# Exploring a minibinder interface on thioredoxin

Target, a gammaproteobacterial thioredoxin: MMKQLTSADSLDELLSQHKFSLLYFTASWCGPCKSMSPVVEGLSGMMNGRFNTIKVDVDQVPTSAADYGIRSVPTLMLVKNGEIIDQRVGGVPPQQLMQWLEQLT

Starting minibinder, 91 residues: SRREIKERIRELAAVLREQYRELMRDPRFREMLDEMGGALEKMMAMIEEALNRPDEESSEEELRFAEELARFLVEVGLPELKKEFERRRNQ

Here is the predicted structure of the unmutated complex.
Amino acid sequence: MMKQLTSADSLDELLSQHKFSLLYFTASWCGPCKSMSPVVEGLSGMMNGRFNTIKVDVDQVPTSAADYGIRSVPTLMLVKNGEIIDQRVGGVPPQQLMQWLEQLT
Amino acid sequence: SRREIKERIRELAAVLREQYRELMRDPRFREMLDEMGGALEKMMAMIEEALNRPDEESSEEELRFAEELARFLVEVGLPELKKEFERRRNQ
């Protein structure tokens, strides 16, 4: 399941609750994100139990985007035990996304 | 061409629709999909929207993404969901 981060949430606490987390940085003005968001949500469900997915709208939670140095959307970051282990910037085809997640989780 | 891409998408979408209908005959499959937030149905709707958009409002990039999504669901996504559903039924 994909959770949308709010300003009331602590990202550090959410990341500590799972060995693997997928951070999905997006925005309402992001054209490619419209296509990618349901794919990210679908992969989260298909690969249930492998990682927790957190959606971060950079306009709604700009401090988290700044803390992670986000310069463009969409951006996906894979976090293991609280540390970023890889990232993908820009739109990515669904099969490449699944392969990337399979390899690292 | 856009026409050729759309024809391939239609063929893939027909396969998706048939397999989806067969699996949805078992209400336990619907329950599994609901736990996933309806993501499969959202992706299927994206494919249908791309097919139904008038050609003057479509881009080849949009259509190629819809084709890649449809092919992914047919070749990988639905088979993985079927495996998970069978695993749950055998518990």
């Amino acid at each position: 399941m994909m959770k949308q981060l709010t300003s009331a949430d602590s990202l550090d606490e959410l990341l500590s609750q799972h060995k693997f987390s997928l951070l999905y940085f997006t925005a309402s003005w992001c054209g490619p994100c419209k296509s990618m968001s349901p794919v990210v949500e679908g992969l989260s469900g298909m690969m249930n139990g492998r990682f927790n997915t957190i959606k971060v709208d950079v306009d709604q939670v700009p401090t988290s985007a700044a803390d992670y140095g986000i310069r463009s959307v969409p951006t996906l970051m894979l976090v293991k035990n609280g540390e970023i282990i890889d990232q993908r910037v820009g739109g990515v085809p669904p099969q490449q996304l699944m392969q990337w997640l399979e390899q690292l989780t | 061409s856009r026409r050729e891409i759309k024809e391939r998408i239609r063929e893939l979408a027909a396969v998706l629709r048939e397999q989806y209908r067969e699996l949805m005959r078992d209400p336990r499959f619907r329950e599994m999909l609901d736990e996933m937030g309806g993501a499969l149905e959202k992706m299927m709707a994206m494919i249908e929207e791309a097919l139904n958009r008038p050609d003057e409002e479509s881009s080849e990039e949009e259509l190629r993404f819809a084709e890649e999504l449809a092919r992914f669901l047919v070749e990988v996504g639905l088979p993985e969901l079927k495996k998970e559903f069978e695993r749950r039924r055998n518990q």

The site is mostly helical. One stretch of the target presents Ser35, Pro38, Val39, Glu41, Gly42, Leu43, Gly45 and Met46, and another presents Pro94, Gln95 and Met98. Loops contribute Met1, Met47, Asn48 and Pro93. The binder meets this surface with its second, third and fourth helices.

All structures and outcomes here come from computation, not experiment. Substitutions are always in the binder, and each mutant is built on and compared with the working design, the best so far.

## Mutant 1

Q: What happens with Met43Tyr, Met46Glu and Phe65Leu?

A: The binder's Met43 rests on target Pro38 and Val39, its Met46 on Ser35 and Pro38, and its Phe65 on Ser35. The mutant ranks far worse and yields no reliable complex. A bulky ring and a charge may both suit this largely nonpolar patch poorly, but their effects cannot be separated.

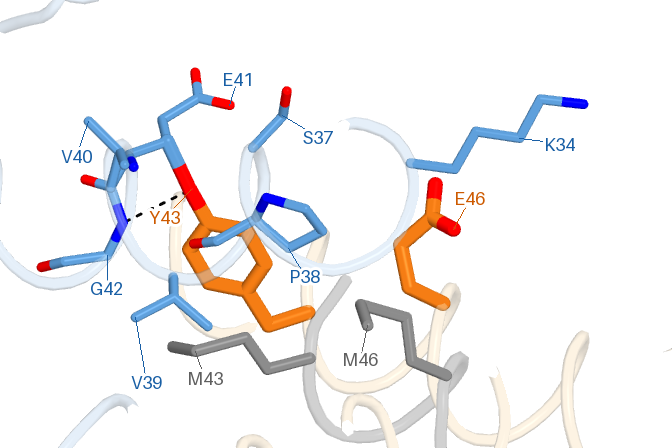
Met43Tyr and Met46Glu near target Pro38, Val39 and Glu41, with old side chains gray, new ones orange and target residues blue. In every panel, a dashed line is a polar contact in that particular model; some don't hold up in repeat predictions, and the text doesn't count them.

## Mutant 2

Q: How do Met36Ile, Lys42Tyr, Leu69Met and Leu81Tyr fare together?

A: Binder Lys42 forms a salt bridge with target Glu41, while Met36, Leu69 and Leu81 touch the target's Gly45, Pro94 and Met46, respectively. The modelled interface deteriorates sharply. With no dependable placement of the binder, the cause stays open.

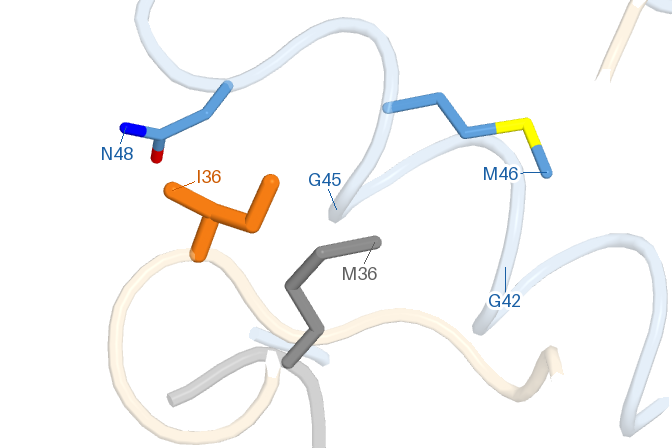
Met36Ile, overlaid on the earlier design's pose, near target Gly42, Gly45 and Met46.

## Mutant 3

Q: What about Glu35Lys, Leu69Phe, Phe72Met and Glu80Ala?

A: Binder Phe72 nestles among target Leu43, Met46, Pro94, Gln95 and Met98, and Leu69 meets Pro94. Glu35 and Glu80 only graze the target's Met1 and Met98. This combination ranks worse. Phe69 adds target Val39, but Met72 misses the target's Met46, and contacts shift along the binder's second and third helices. A flexible chain may fill the hollow less well than a ring.

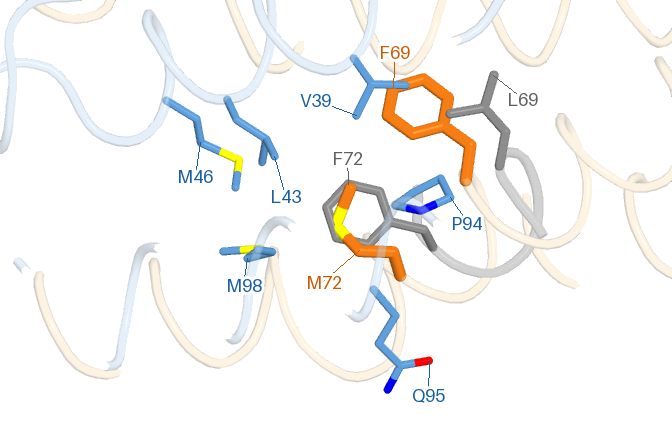
Phe72Met and Leu69Phe among target Val39, Leu43, Pro94 and Met98.

## Mutant 4

Q: What does Leu16Ala do?

A: Leu16, in the binder's first helix, has no lasting contact with the target. The modelled interface improves, and Leu16Ala joins the working design. Ala16 is equally out of reach, although binder Glu68 now meets target Pro93. The smaller side chain may let the helices settle differently, an indirect effect at most.

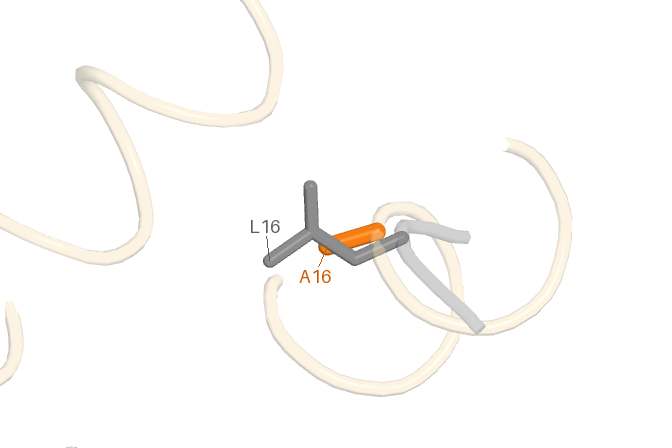
Leu16Ala, with no target residue close enough to draw.

## Mutant 5

Q: How does the binder respond to Met36Asn, Ala39Tyr, Phe65Asp and Phe72Ile?

A: Met36 now covers target Gly42 and Gly45, Ala39 meets target Glu41, Phe65 touches target Ser35 and Pro94, and Phe72 occupies its hollow. The mutant underperforms badly in silico, with no trustworthy binding geometry. Crowding at position 39 and losing the ring at 72 are plausible contributors.

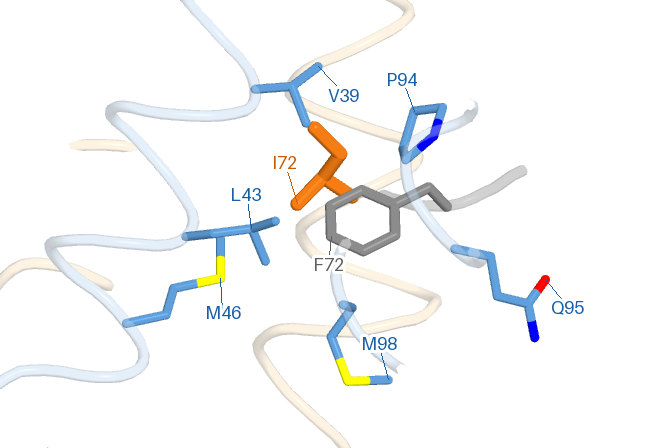
Phe72Ile beside target Leu43, Met46, Pro94 and Met98.

## Mutant 6

Q: What is the effect of Met43Phe alone?

A: Binder Met43 lies against target Pro38 and Val39. The replacement ranks far worse, and the complex can no longer be modelled with confidence. Phenylalanine is hydrophobic too, so shape is the likely issue: a rigid ring may not fit where methionine bends into place. That would also fit the tyrosine in mutant 1.

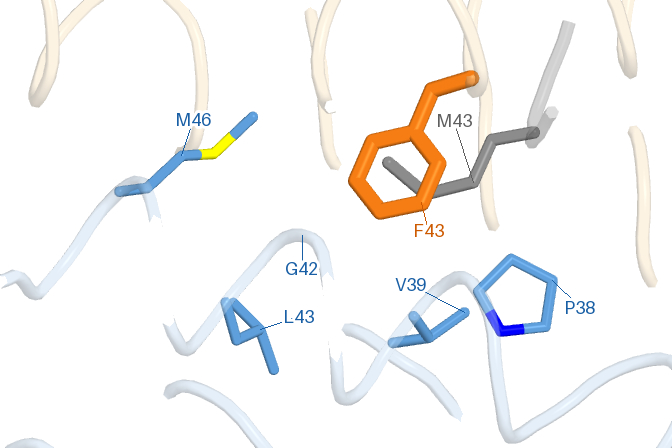
Met43Phe near target Pro38, Val39 and Gly42.

## Mutant 7

Q: Where do Gly37Asn, Phe65Leu and Glu75Asp lead?

A: Gly37, in a binder loop, brushes target Glu41. Phe65 touches target Ser35 and Pro94, and Glu75 hydrogen-bonds to target Gln95. The modelled interface deteriorates greatly. Asn37 gains a hydrogen bond to Glu41, while Leu65 and the shorter Asp75 lose touch with the target. The loop may also need glycine's backbone freedom, but no single cause is isolated.

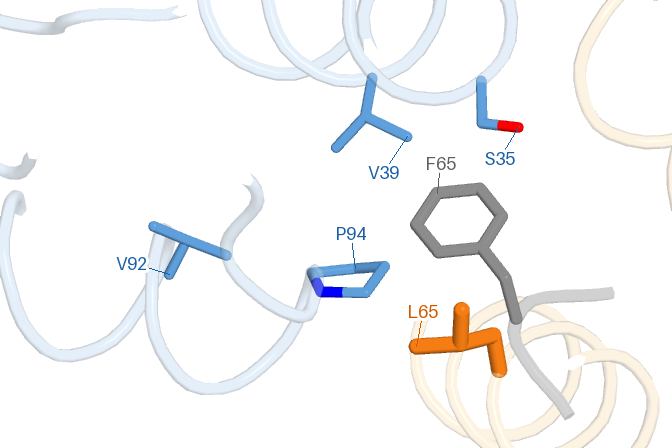
Phe65Leu near target Ser35, Val39 and Pro94.

## Mutant 8

Q: What comes of Val15Glu, Val76Leu and Glu86Lys?

A: Of these binder residues, only Val76 holds a contact, against target Gln95 and Met98. The mutant outperforms the working design in silico, and all three substitutions are kept. Leu76 has the same partners, the other two remain off the interface, and binder Glu68 loosens from target Pro93. Leucine may fill the space better or favor the helix, though the contacts do not explain the gain.

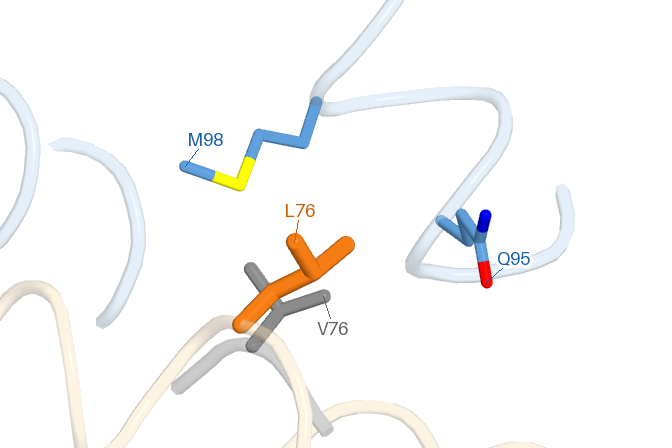
Val76Leu beside target Gln95 and Met98.

## Mutant 9

Q: How does Ala50Val play out?

A: Ala50 sits in the binder's third helix without a steady partner on the target. The mutant ranks much worse. Val50 has no partner either, yet binder Lys42 leaves target Pro38 and Glu80 leaves target Met46, while Glu68 regains target Pro93. Valine's branched side chain may disturb the binder's own helix packing.

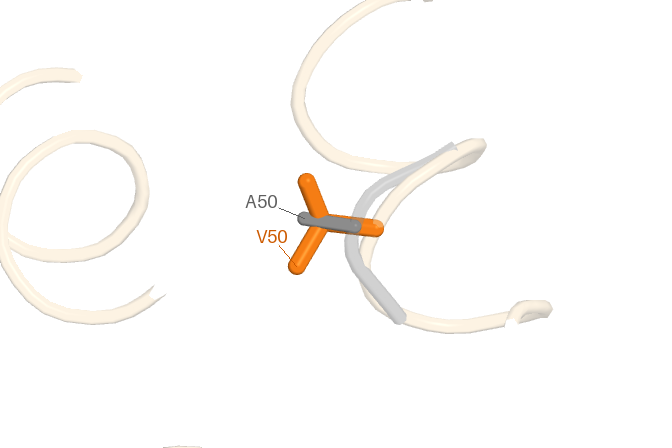
Ala50Val, with no target residue near enough to show.

## Mutant 10

Q: What do Ser59Thr, Phe65Glu, Leu76Phe and Lys82Arg do together?

A: Binder Phe65 touches target Ser35 and Pro94, and Leu76 touches Gln95 and Met98. Ser59 and Lys82 stay off the interface. The result ranks better, so all four enter the working design. Phe76 reaches target Leu43, Met46, Met47 and Met98, and binder Phe72 adds target Val39. Extra nonpolar burial is a likely reason, though untested alone. Glu65 makes no steady contact, so the old ring there appears dispensable in this setting.

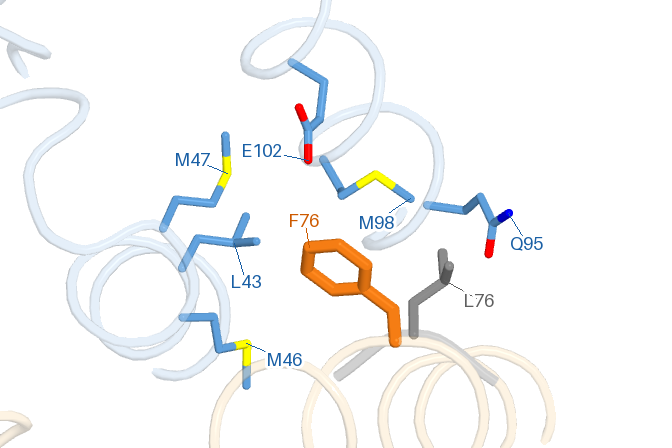
Leu76Phe among target Leu43, Met46, Met47 and Met98.

## Mutant 11

Q: What follows from Leu69Gln?

A: Binder Leu69 now only skims target Val39 and Pro94. The modelled interface deteriorates severely, leaving no credible arrangement of the two chains. Even a light contact may matter: glutamine brings a polar amide to a nonpolar spot, where leucine could also be supporting the binder's fold.

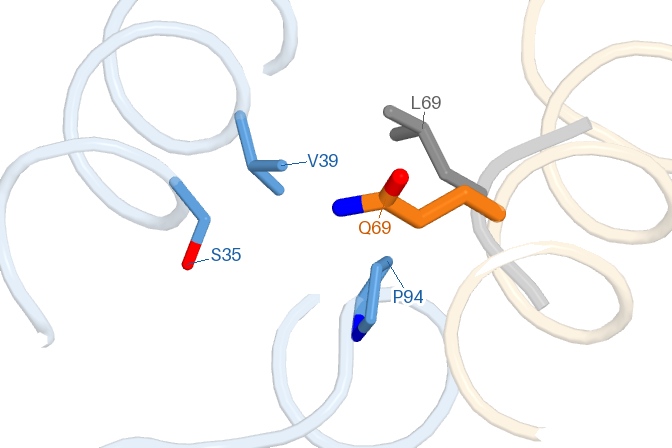
Leu69Gln near target Ser35, Val39 and Pro94.

## Mutant 12

Q: How do Glu35Tyr, Gly37Val, Ala39Lys and Met46Thr fare?

A: Binder Glu35 and Gly37 lightly touch target Met1 and Glu41. The binder's Ala39 sits against target Pro38 and Glu41, and its Met46 against Ser35. The mutant underperforms by a wide margin in silico, and its placement is uncertain. Lysine could in principle pair with Glu41, but position 39 may lack the room, and the other substitutions could be responsible.

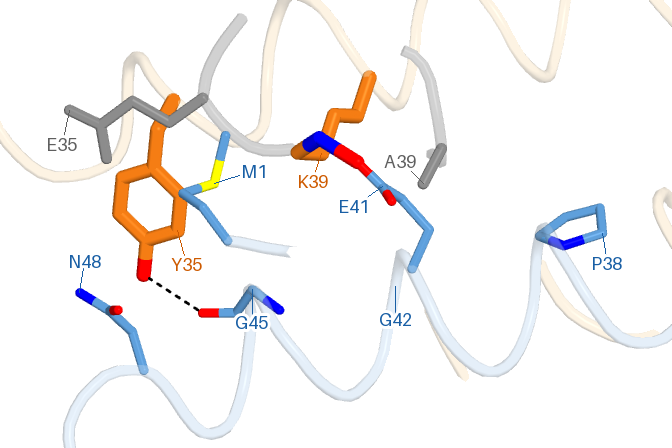
Ala39Lys and Glu35Tyr near target Met1, Pro38 and Glu41.

## Mutant 13

Q: What about Gly37Ile, Phe76Gly and Leu81Phe?

A: Binder Gly37 grazes target Glu41, Phe76 covers target Leu43, Met46, Met47 and Met98, and Leu81 leans on that same Met46. This mutant ranks far worse. Gly76 retains just a trace of contact with target Met46, Ile37 has no steady contact, and Phe81 adds target Gly42. Removing the ring probably leaves nonpolar surface uncovered, and glycine tends to weaken helices.

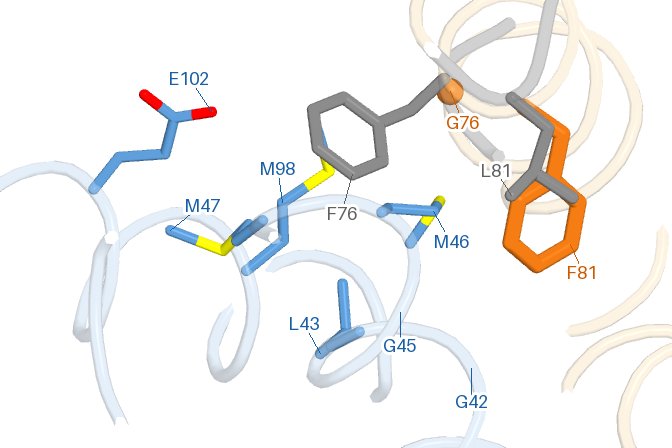
Phe76Gly and Leu81Phe near target Gly42, Met46, Met47 and Met98.

## Mutant 14

Q: What does Met36Asp change?

A: Binder Met36 lies across target Gly42 and Gly45. With aspartate, the modelled interface deteriorates. Asp36 keeps only Gly42, and binder Phe76 loses target Leu43, although Lys42 regains its salt bridge to target Glu41. Glycines leave a flat stretch of helix exposed, which a long nonpolar chain probably covers better than a short, charged one.

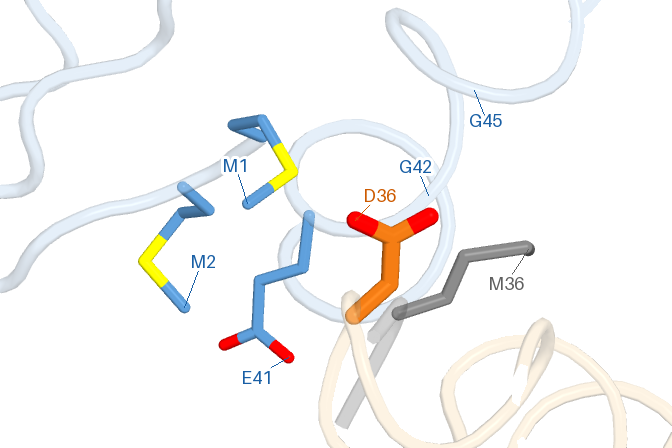
Met36Asp near target Glu41, Gly42 and Gly45.

## Mutant 15

Q: How does Met43Gln compare?

A: Binder Met43 still rests on target Pro38 and Val39. Glutamine ranks far worse and gives no convincing complex. It resembles methionine in length and flexibility, so polarity is the likely cost. Together with the aromatic variants, this suggests that the position needs both a pliable shape and a nonpolar character.

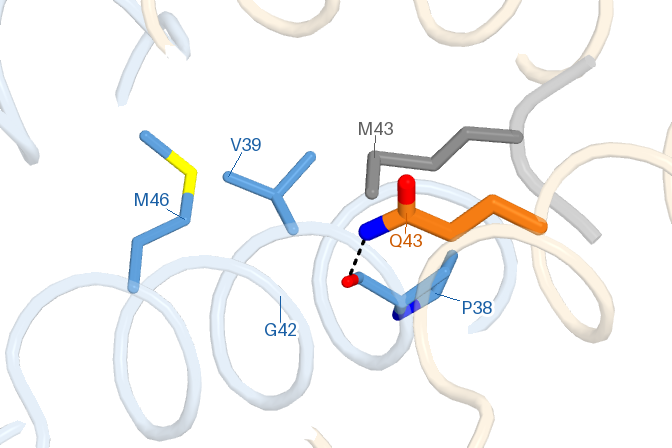
Met43Gln near target Pro38, Val39 and Gly42.

## Mutant 16

Q: What happens with Lys42Ile, Phe72Leu, Gly77Leu and Glu84Asp?

A: Binder Lys42 touches target Pro38, and Phe72 spans target Val39, Leu43, Met46, Pro94 and Met98. Gly77 grazes the target's Met46, while Glu84 hydrogen-bonds to its Asn48. In silico, the mutant underperforms heavily. Ile42 keeps Pro38 and Leu77 reaches target Leu43 and Met46, but Leu72 holds only Met98 and Asp84 loses Asn48. The added bulk at 77 apparently cannot offset these losses and may itself crowd the interface.

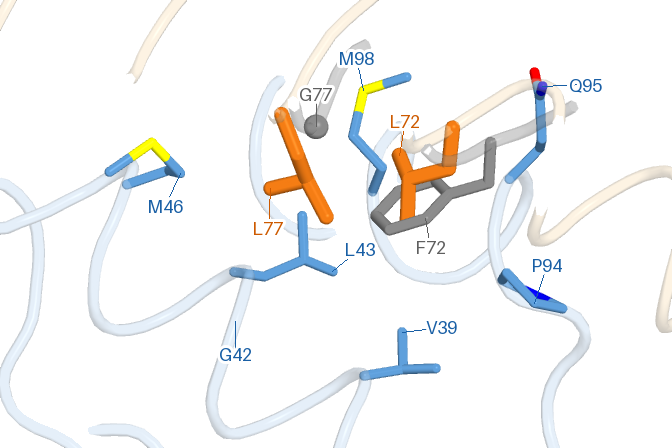
Phe72Leu and Gly77Leu near target Leu43, Met46 and Met98.

## Mutant 17

Q: What does Lys42Tyr do by itself?

A: Binder Lys42 lies against target Pro38. The mutant ranks much worse. Tyr42 still touches Pro38, but the binder shifts: its Met43, Met46 and Phe72 lose target Pro38, Ser35 and Val39, respectively, while its Met43 and Leu73 pick up the target's Met46. The ring seems to hold one contact at the expense of its neighbors.

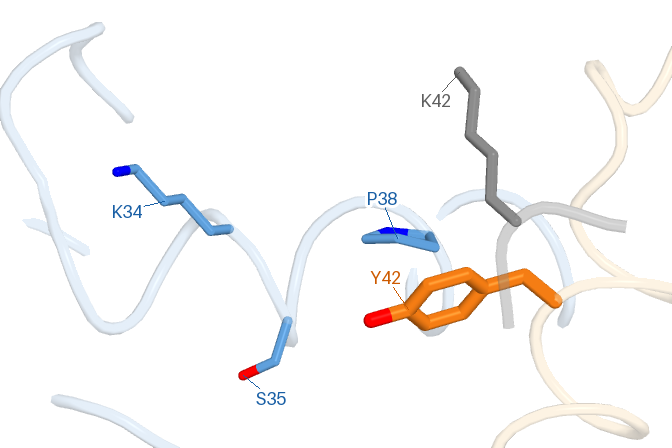
Lys42Tyr beside target Lys34, Ser35 and Pro38.

## Mutant 18

Q: What results from Met36Arg, Phe72Ser and Glu80Leu?

A: Binder Met36 covers target Gly42 and Gly45, Phe72 fills its hollow, and Glu80 meets target Met46. The modelled interface deteriorates steeply, and the binder moves. Arg36 hydrogen-bonds to the backbone of target Met46 and Leu80 meets Met47, but Ser72 lets go of target Val39, Leu43 and Met46. Serine is probably too small and polar to anchor this region.

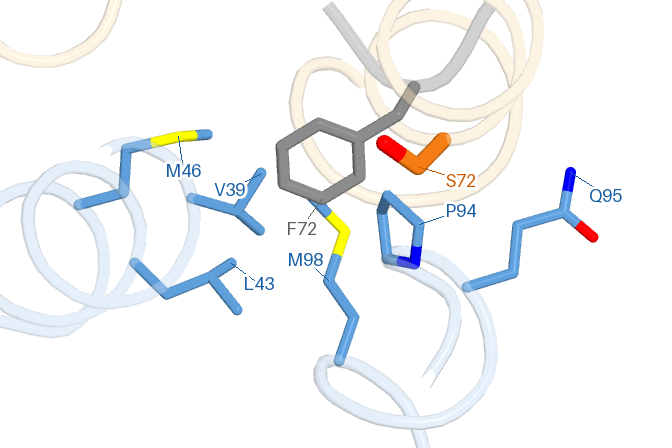
Phe72Ser among target Val39, Leu43, Pro94 and Met98.

## Mutant 19

Q: How do Glu68Gln, Leu73Val, Phe76Leu and Glu80Met fare?

A: Binder Glu68 and Leu73 brush target Pro93 and Met46. Phe76 covers target Leu43, Met46, Met47 and Met98, and Glu80 also meets that Met46. The combination ranks far worse. Gln68 changes little, Val73 loses contact, and Leu76 retreats to target Gln95 and Met98. Met80 spreads over the target's Met46, Met47 and Met98, but apparently does not compensate. This fits a preference for phenylalanine at 76 without proving it.

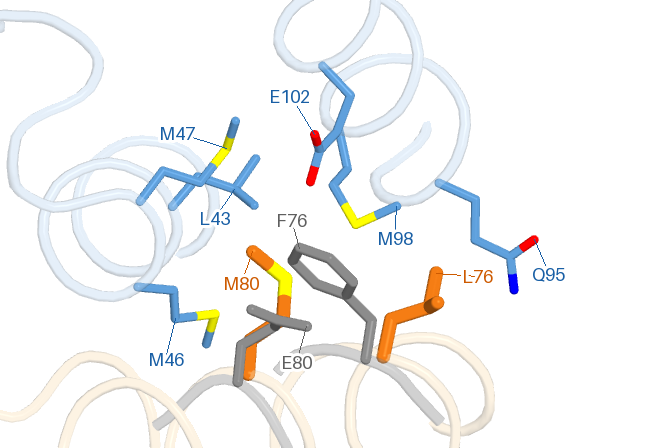
Phe76Leu and Glu80Met near target Met46, Met47 and Met98.

## The resulting design

Mutant 10 is the best overall. It carries Val15Glu, Leu16Ala, Ser59Thr, Phe65Glu, Val76Phe, Lys82Arg and Glu86Lys, ranks far better than the start, and has a confidently predicted interface.

Final sequence: SRREIKERIRELAAEAREQYRELMRDPRFREMLDEMGGALEKMMAMIEEALNRPDEESTEEELREAEELARFLVEFGLPELRKEFKRRRNQ

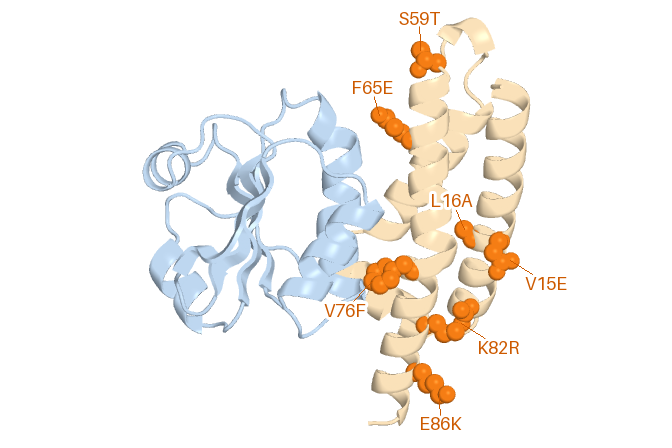
The final complex, with the target pale blue, the binder pale orange and side chains that differ from the start as orange spheres.

## What this target wants

The predictions favor broad nonpolar coverage of target Val39, Leu43, Met46, Met47, Pro94 and Met98. Binder Phe72 and Phe76 supply it, with Leu81 alongside. Every mutant that replaces either ring ranks worse, although each contains other substitutions too.

Single substitutions give firmer guidance. The models prefer flexible, nonpolar methionine at binder position 43, against target Pro38 and Val39, over phenylalanine or glutamine. They favor methionine over aspartate at 36, across target Gly42 and Gly45, leucine over glutamine at 69, and lysine over tyrosine at 42.

Around the edges, the binder's small Ala39 sits against target Pro38 and Glu41, its Met46 meets Ser35, its Glu80 meets the target's Met46, and its Glu84 hydrogen-bonds to Asn48. None of these is tested alone. Away from the interface, alanine is favored over leucine at 16 and over valine at 50.

The predictions argue against polar groups on these nonpolar contacts, rings at binder positions 42 and 43, and giving up packing for a new hydrogen bond or salt bridge.